Shaping a minibinder against proteasome subunit beta

A methionine on a helix of the target, proteasome subunit beta from Enterobacterales, sits at the heart of this site, with acidic side chains and a largely hydrophobic loop nearby. The binder is an 84-residue helical minibinder. All structures and outcomes here are computed predictions, and none has been checked by experiment.

Target sequence: MTTVAWDGKTLASDTQASTGDVVCSRNEQKIYTAPSSGWEVYGDKILAIGCSGDCGAEMELQDLMANGMTYATEFLPTFGFSAIAIIGAGRAYVISKKEGDTRANISLQVEPYAIGSGGLIARTAMRCGKDAREAVQVAIEMDCYSGGNVDSFTIDQPAFIIVRKD

Starting binder: SLPFPSADGRMLGRLRRLFDADNSTSAEQASTLVRMYKFVVRAGDPRYARAALRFLREVQRDPRVDRIVRRFAAIVQRQLEREL

This is the structural model for those sequences.
């Protein structure tokens, strides 16, 4: 249902939303940038997140990060999800929770990574030398639940926060 | 009650009917709140935002609504206020 890829500089995603095998949107936002009030995980400022999983998980995650998220932070049991939360160049948290659980797994990621239905495709593409945007494009071509355009957030791009590519 | 009573009242009624029709599980009610949020943000109309905020506060105060859904409504309210 989603591909989100992080290559250490760029966080990229597809823009397709599907219900079952039916495409519902080709313009779904999956990358979110921190507000001026800020997001924190383990005391690190978060620049951006990319989310995969149940619709609404991104809203809860943003709310919790706004208050400062730790390993002890309690989630509602409602949503299962995975997210990549960007700290800085080469550094991100991978956050995941199963539906029914009230605690998330939060781990530091220092290598390229990807999540979602196209995550393995994107990880493989990055292992083969593709950047995050290119990896998402490969996943869009190969994963029937990934599609639309490529959105991205790149560190050290002061004029742009999210870039959409056709 | 306001210059745009039919727009605000119609939207509030639609949200309430949809919420009540989805009353079989907490997940369905949470999904309805997400749909409402996305509609309101996409529309960009302050009248819809005010109606949605009023509805979210009503949900949070309603003891017949599951505690988990009431807490998610508070999350949705905070996110909507951030967009405004």

That methionine is target M59. At the start, it meets V34 and Y37 from the binder's second helix and V76 and Q79 from its fourth. Binder I68, R71 and F72 lie against the target loop running from L76 to F79, while binder K38 and R78 form salt bridges with target E28 and D63, respectively. Each step mutates the best design so far, called the reference, and is compared with it.

If K38R is made in the binder's second helix, would you expect a stronger or weaker binder? Neither; predicted binding is comparable to before. The lysine pairs with target E28, and the arginine keeps that salt bridge while adding one to target E58. An extra charge pair may be worth little where water competes for the same groups. The starting design remains the reference.

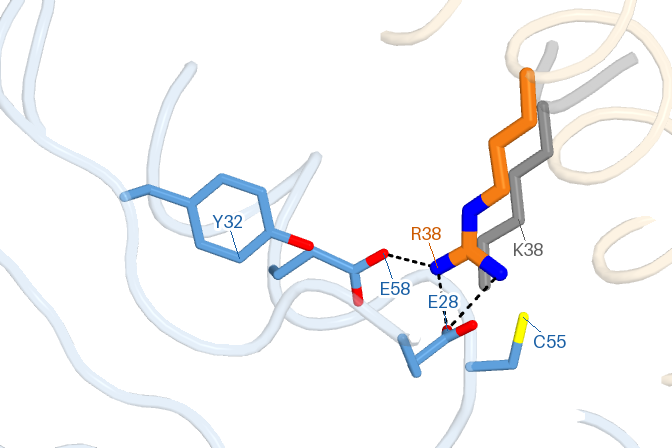
Binder K38R beside target E28, Y32, C55 and E58, with the old side chain in gray, the new one in orange and target residues in blue. Each close-up shows one of several predicted models, with close polar atoms joined by dashes; the text counts only contacts that most of the models share.

Does F72L+R78M make the binder hold the target better? No, it is predicted to bind far worse. In the reference, F72 rests against target L76 and F79, and R78 pairs with target D63. The variant cannot be placed reliably on the target, so its contacts are unknown. Losing an aromatic ring and a positive charge from the fourth helix could each hurt, but this step cannot separate them. Both mutations are dropped.

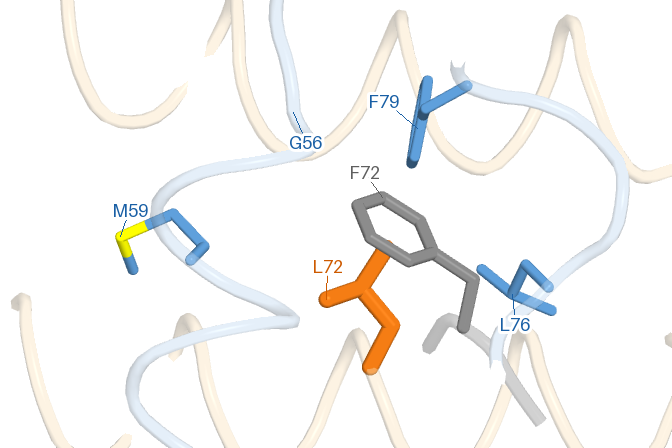
Binder F72L with target G56, M59, L76 and F79.

For binding, is I68V+F72M an upgrade or a downgrade? A predicted downgrade. The valine keeps the isoleucine's contact with target P77 and adds T78, and the methionine meets target L76 and F79 just as the phenylalanine does. The contacts alone do not explain the loss. A smaller side chain at 68 or a more flexible one at 72 may fit the loop less snugly. The reference stands.

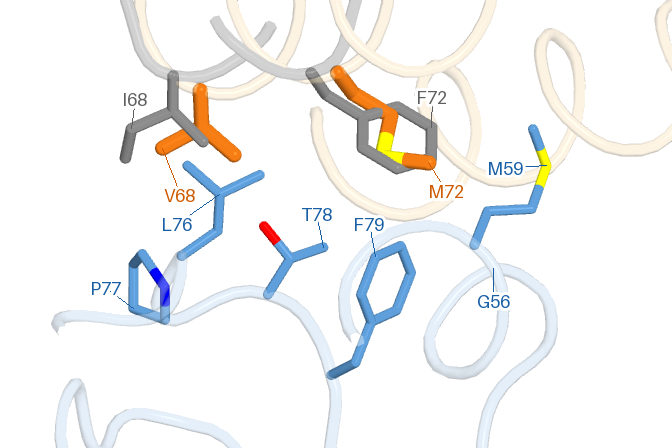
Binder I68V+F72M with target M59 and the loop from L76 to F79.

Tighter or looser binding after V34I+I75E? Much looser, by the prediction. Binder V34 nestles against target C55, G56 and M59, and binder I75 lies along target E60 and D63. No dependable bound arrangement emerges for the variant. The larger isoleucine may crowd a close fit, and the glutamate may be repelled by its acidic neighbors; either or both could be responsible. Neither is kept.

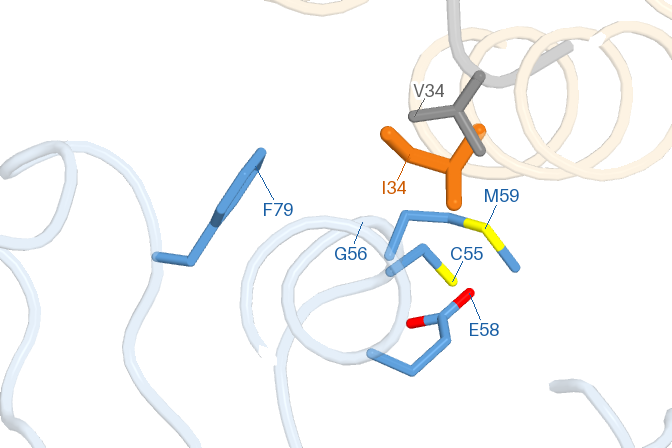
Binder V34I with target C55, G56, E58, M59 and F79.

Does the A30F variant still hold onto the target as well as before? Yes, and it is predicted to hold even better. The alanine, on the second helix, only grazes target T78 and F79, whereas the phenylalanine settles against both. Its ring probably fills spare room and buries more of the loop's nonpolar surface. Elsewhere, binder I75 gains contact with target L76, and binder Q79 with target Q62 and D63. A30F joins the reference.

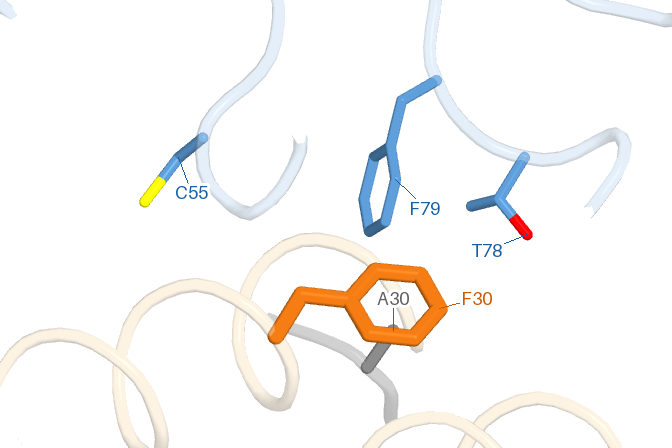
Binder A30F with target C55, T78 and F79.

With A27D, would you call the result a stronger or weaker binder? Weaker, according to the prediction. Position 27 lies about a turn from F30 on the binder's second helix, and neither alanine nor aspartate makes lasting contact with the target, so the contacts offer no explanation. Aspartate generally suits the body of a helix less well than alanine, which might matter here. The alanine stays.

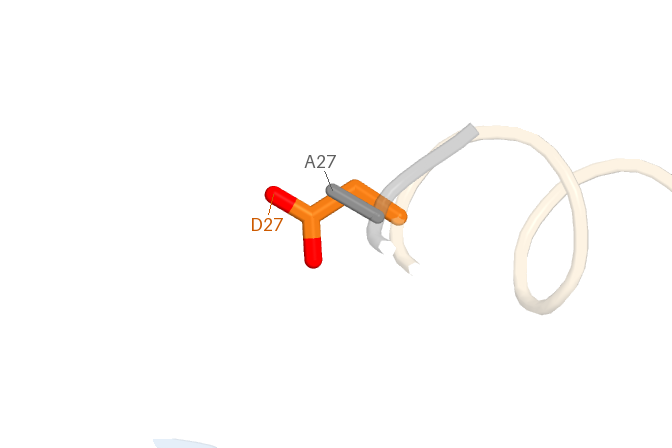
Binder A27D, with no target residue near enough to draw.

Does A74G improve the binder's grip? No, predicted binding stays about the same. Neither residue engages the target from this spot on the fourth helix. Binder I68 loses a contact that it makes with target L76 in the reference, at no evident cost. Glycine can loosen a helix, but it seems tolerated here. The mutation is not carried forward.

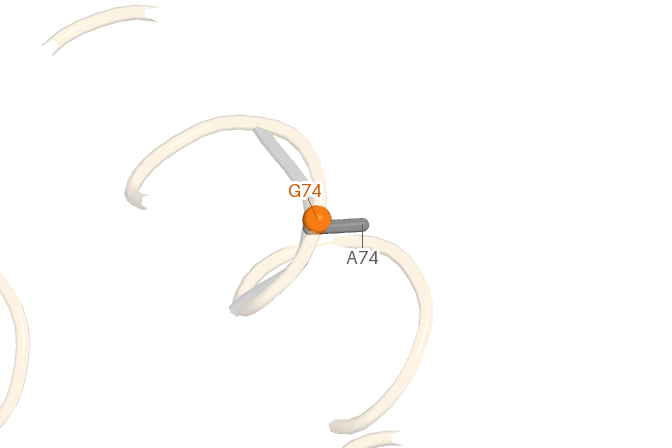
Binder A74G, with no target residue close enough to show.

Is R67E+I68Y, on the fourth helix, an upgrade or a downgrade for binding? A predicted upgrade. Position 67 has no regular partner on the target as arginine or as glutamate. Binder I68 touches target L76 and P77, while the tyrosine touches only P77, and binder I75 also loses a contact with target M59. The gain therefore does not come from reaching new partners. Aromatic rings often stack well on proline, and the charge reversal might help the binder's own helix, but neither mutation can be credited alone. Both enter the reference alongside A30F.

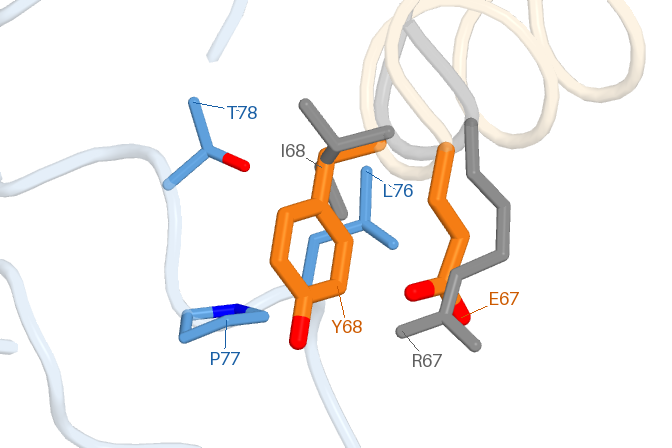
Binder R67E+I68Y with target L76, P77 and T78.

Tighter or looser after E58Q in the binder's third helix? Neither, really; computed binding is about level. This E58 is the binder's own, distinct from the target glutamate of the same number. It has no persistent contact with the target before or after, which probably explains why removing its charge matters little. The reference is unchanged.

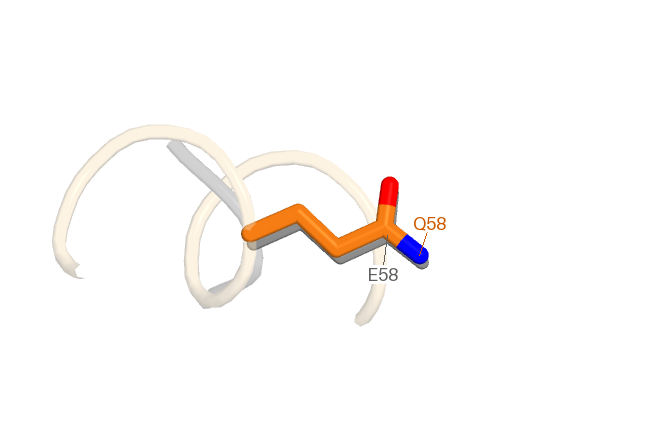
Binder E58Q, with no target residue within drawing range.

Does F72L+Q79R hold onto the target as well as the reference does? No, it is predicted to hold far less well. In the reference, binder F72 sits among target G56, M59, L76 and F79, while binder Q79 lies against target M59, Q62 and D63 and hydrogen bonds to Q62. The variant's placement is too uncertain to read contacts from. Both steps containing F72L have fared very badly, which suggests that the ring matters, although each includes another mutation that could be to blame. The pair is discarded.

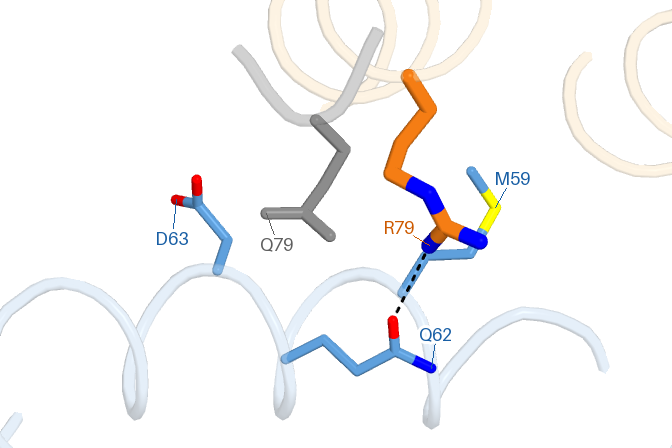
Binder Q79R with target M59, Q62 and D63.

If D20A is made, is the binder stronger or weaker? Neither; its predicted binding is comparable. Position 20 belongs to the first helix and has no consistent contact with the target as either residue, so the interface has little to gain or lose. The reference keeps its aspartate.

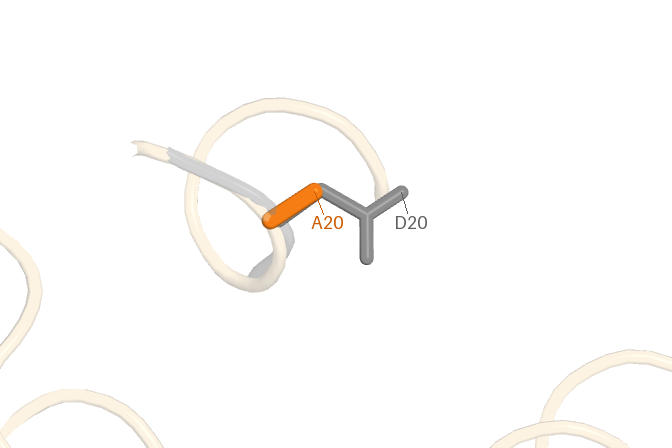
Binder D20A, with no target residue nearby to draw.

Does K38Y+R42T make the binder bind better? No, modelled binding stays about the same. The salt bridge from binder K38 to target E28 gives way to hydrogen bonds from the tyrosine to target Y32 and E58. Position 42, a turn further along the second helix, engages the target in neither form. One polar attachment plausibly substitutes for another. The reference retains K38 and R42.

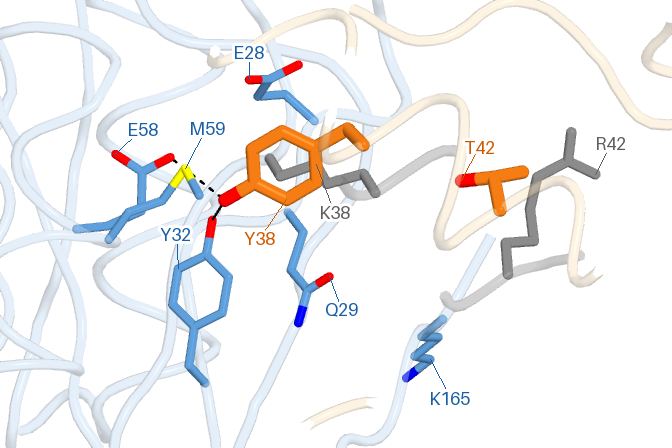
Binder K38Y+R42T with target residues including E28, Y32, E58 and M59.

For binding, is R71L+R78G an upgrade or a downgrade? A large predicted downgrade. Binder R71 leans on target L76 and binder R78 bridges to target D63, but the variant finds no trustworthy position on the target. Glycine cannot make the salt bridge and may weaken the fourth helix, while leucine may not reproduce the fit of the long arginine side chain. Their shares of the loss are unknown, and both arginines stay.

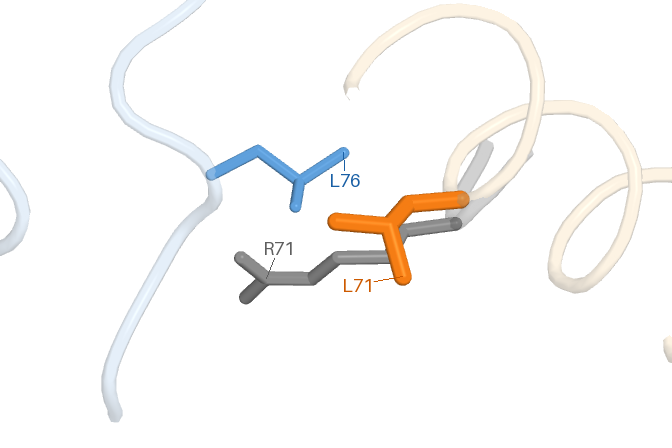
Binder R71L with target L76.

Tighter or looser binding after Y68D? Looser, the prediction says. The aspartate still touches target P77, but a short, charged side chain offers proline much less nonpolar surface than a tyrosine ring does, which is a likely reason. Further along the helix, binder Q79 also loses contact with target D63. This favors tyrosine over aspartate without settling whether tyrosine alone beats the original isoleucine. Y68 is retained.

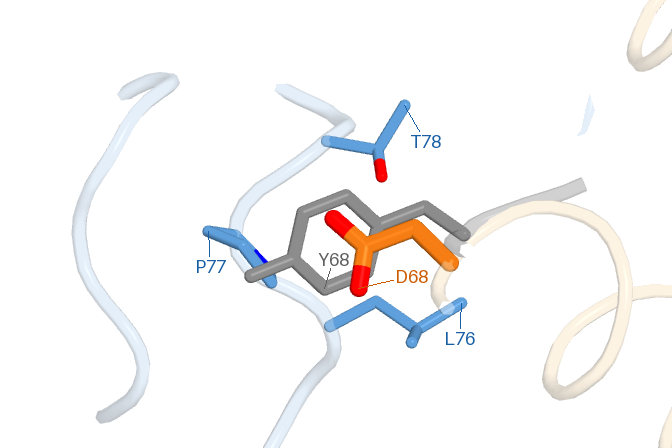
Binder Y68D with target L76, P77 and T78.

Does the K38M variant hold on as well as before? No, it is expected to hold on less well. Methionine is close to lysine in size but uncharged, and the salt bridge to target E28 disappears with nothing in its place. Binder Q79 loses its contact with target D63 here too. Since arginine and tyrosine both find polar partners in variants that keep pace, position 38 seems to need a polar link, though not necessarily a charge. The lysine stays.

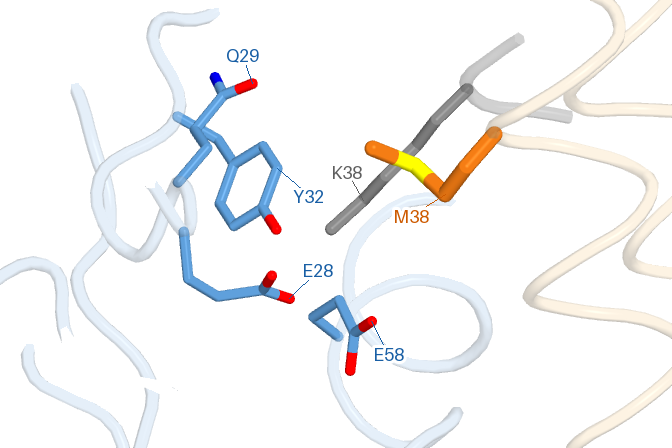
Binder K38M with target E28, Q29, Y32 and E58.

If R78D is made, would you call the result stronger or weaker? Far weaker in predicted binding. The arginine's salt bridge with target D63 is replaced by a negative charge close to that same aspartate, so attraction probably turns to repulsion. Binder I75 also parts from target L76, and binder Q79 loses both its hydrogen bond and its close fit with target Q62. A new salt bridge from binder K38 to target E58 does not make up the difference. This mutation stands alone, so the loss traces to position 78, and the arginine is kept.

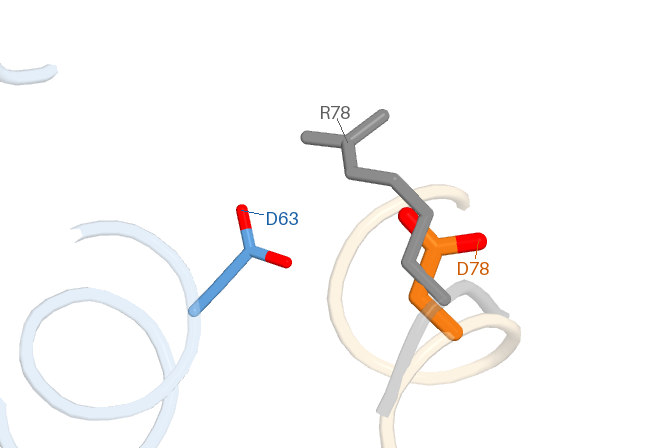
Binder R78D with target D63.

The best design overall is A30F+R67E+I68Y, which is predicted to bind far better than the start and has a confidently modelled interface.

Final binder: SLPFPSADGRMLGRLRRLFDADNSTSAEQFSTLVRMYKFVVRAGDPRYARAALRFLREVQRDPRVDEYVRRFAAIVQRQLEREL

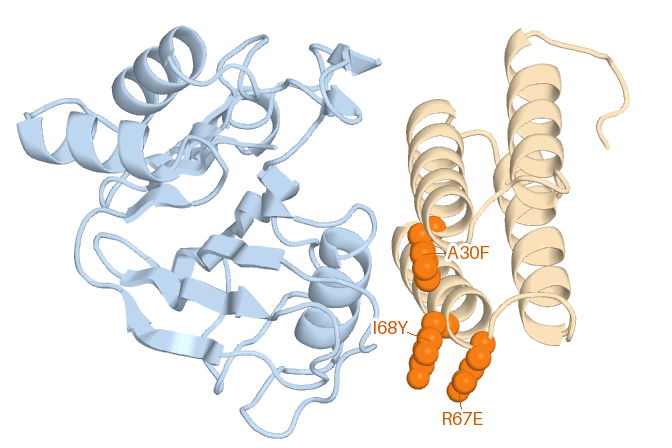
The whole final complex, with the target in pale blue, the binder in pale orange and the side chains changed by A30F+R67E+I68Y as orange spheres.

For this target, the predictions favor a hydrophobic center built from the binder's second and fourth helices. Binder V34, Y37, F72 and V76 surround target M59, while binder F30, Y68, R71, F72 and I75 cover the target loop from L76 to F79. Aromatic side chains appear to suit that loop. The evidence is clearest for phenylalanine at 30, whereas support for tyrosine at 68 rests partly, and for phenylalanine at 72 entirely, on paired mutations.

Around that center, the predictions favor partners for the target's acidic and polar residues: arginine at binder 78 facing target D63, which binder R82 also pairs with in the final model, and a positive or hydrogen-bonding side chain at binder 38 for target E28, Y32 or E58. Binder Q79 supplies a hydrogen bond to target Q62. The predictions disfavor aspartate at binder 27, 68 and especially 78, and methionine at 38. They also advise caution with F72L, F72M, I68V, V34I, I75E, R71L, R78M, R78G and Q79R, each seen only within a losing pair.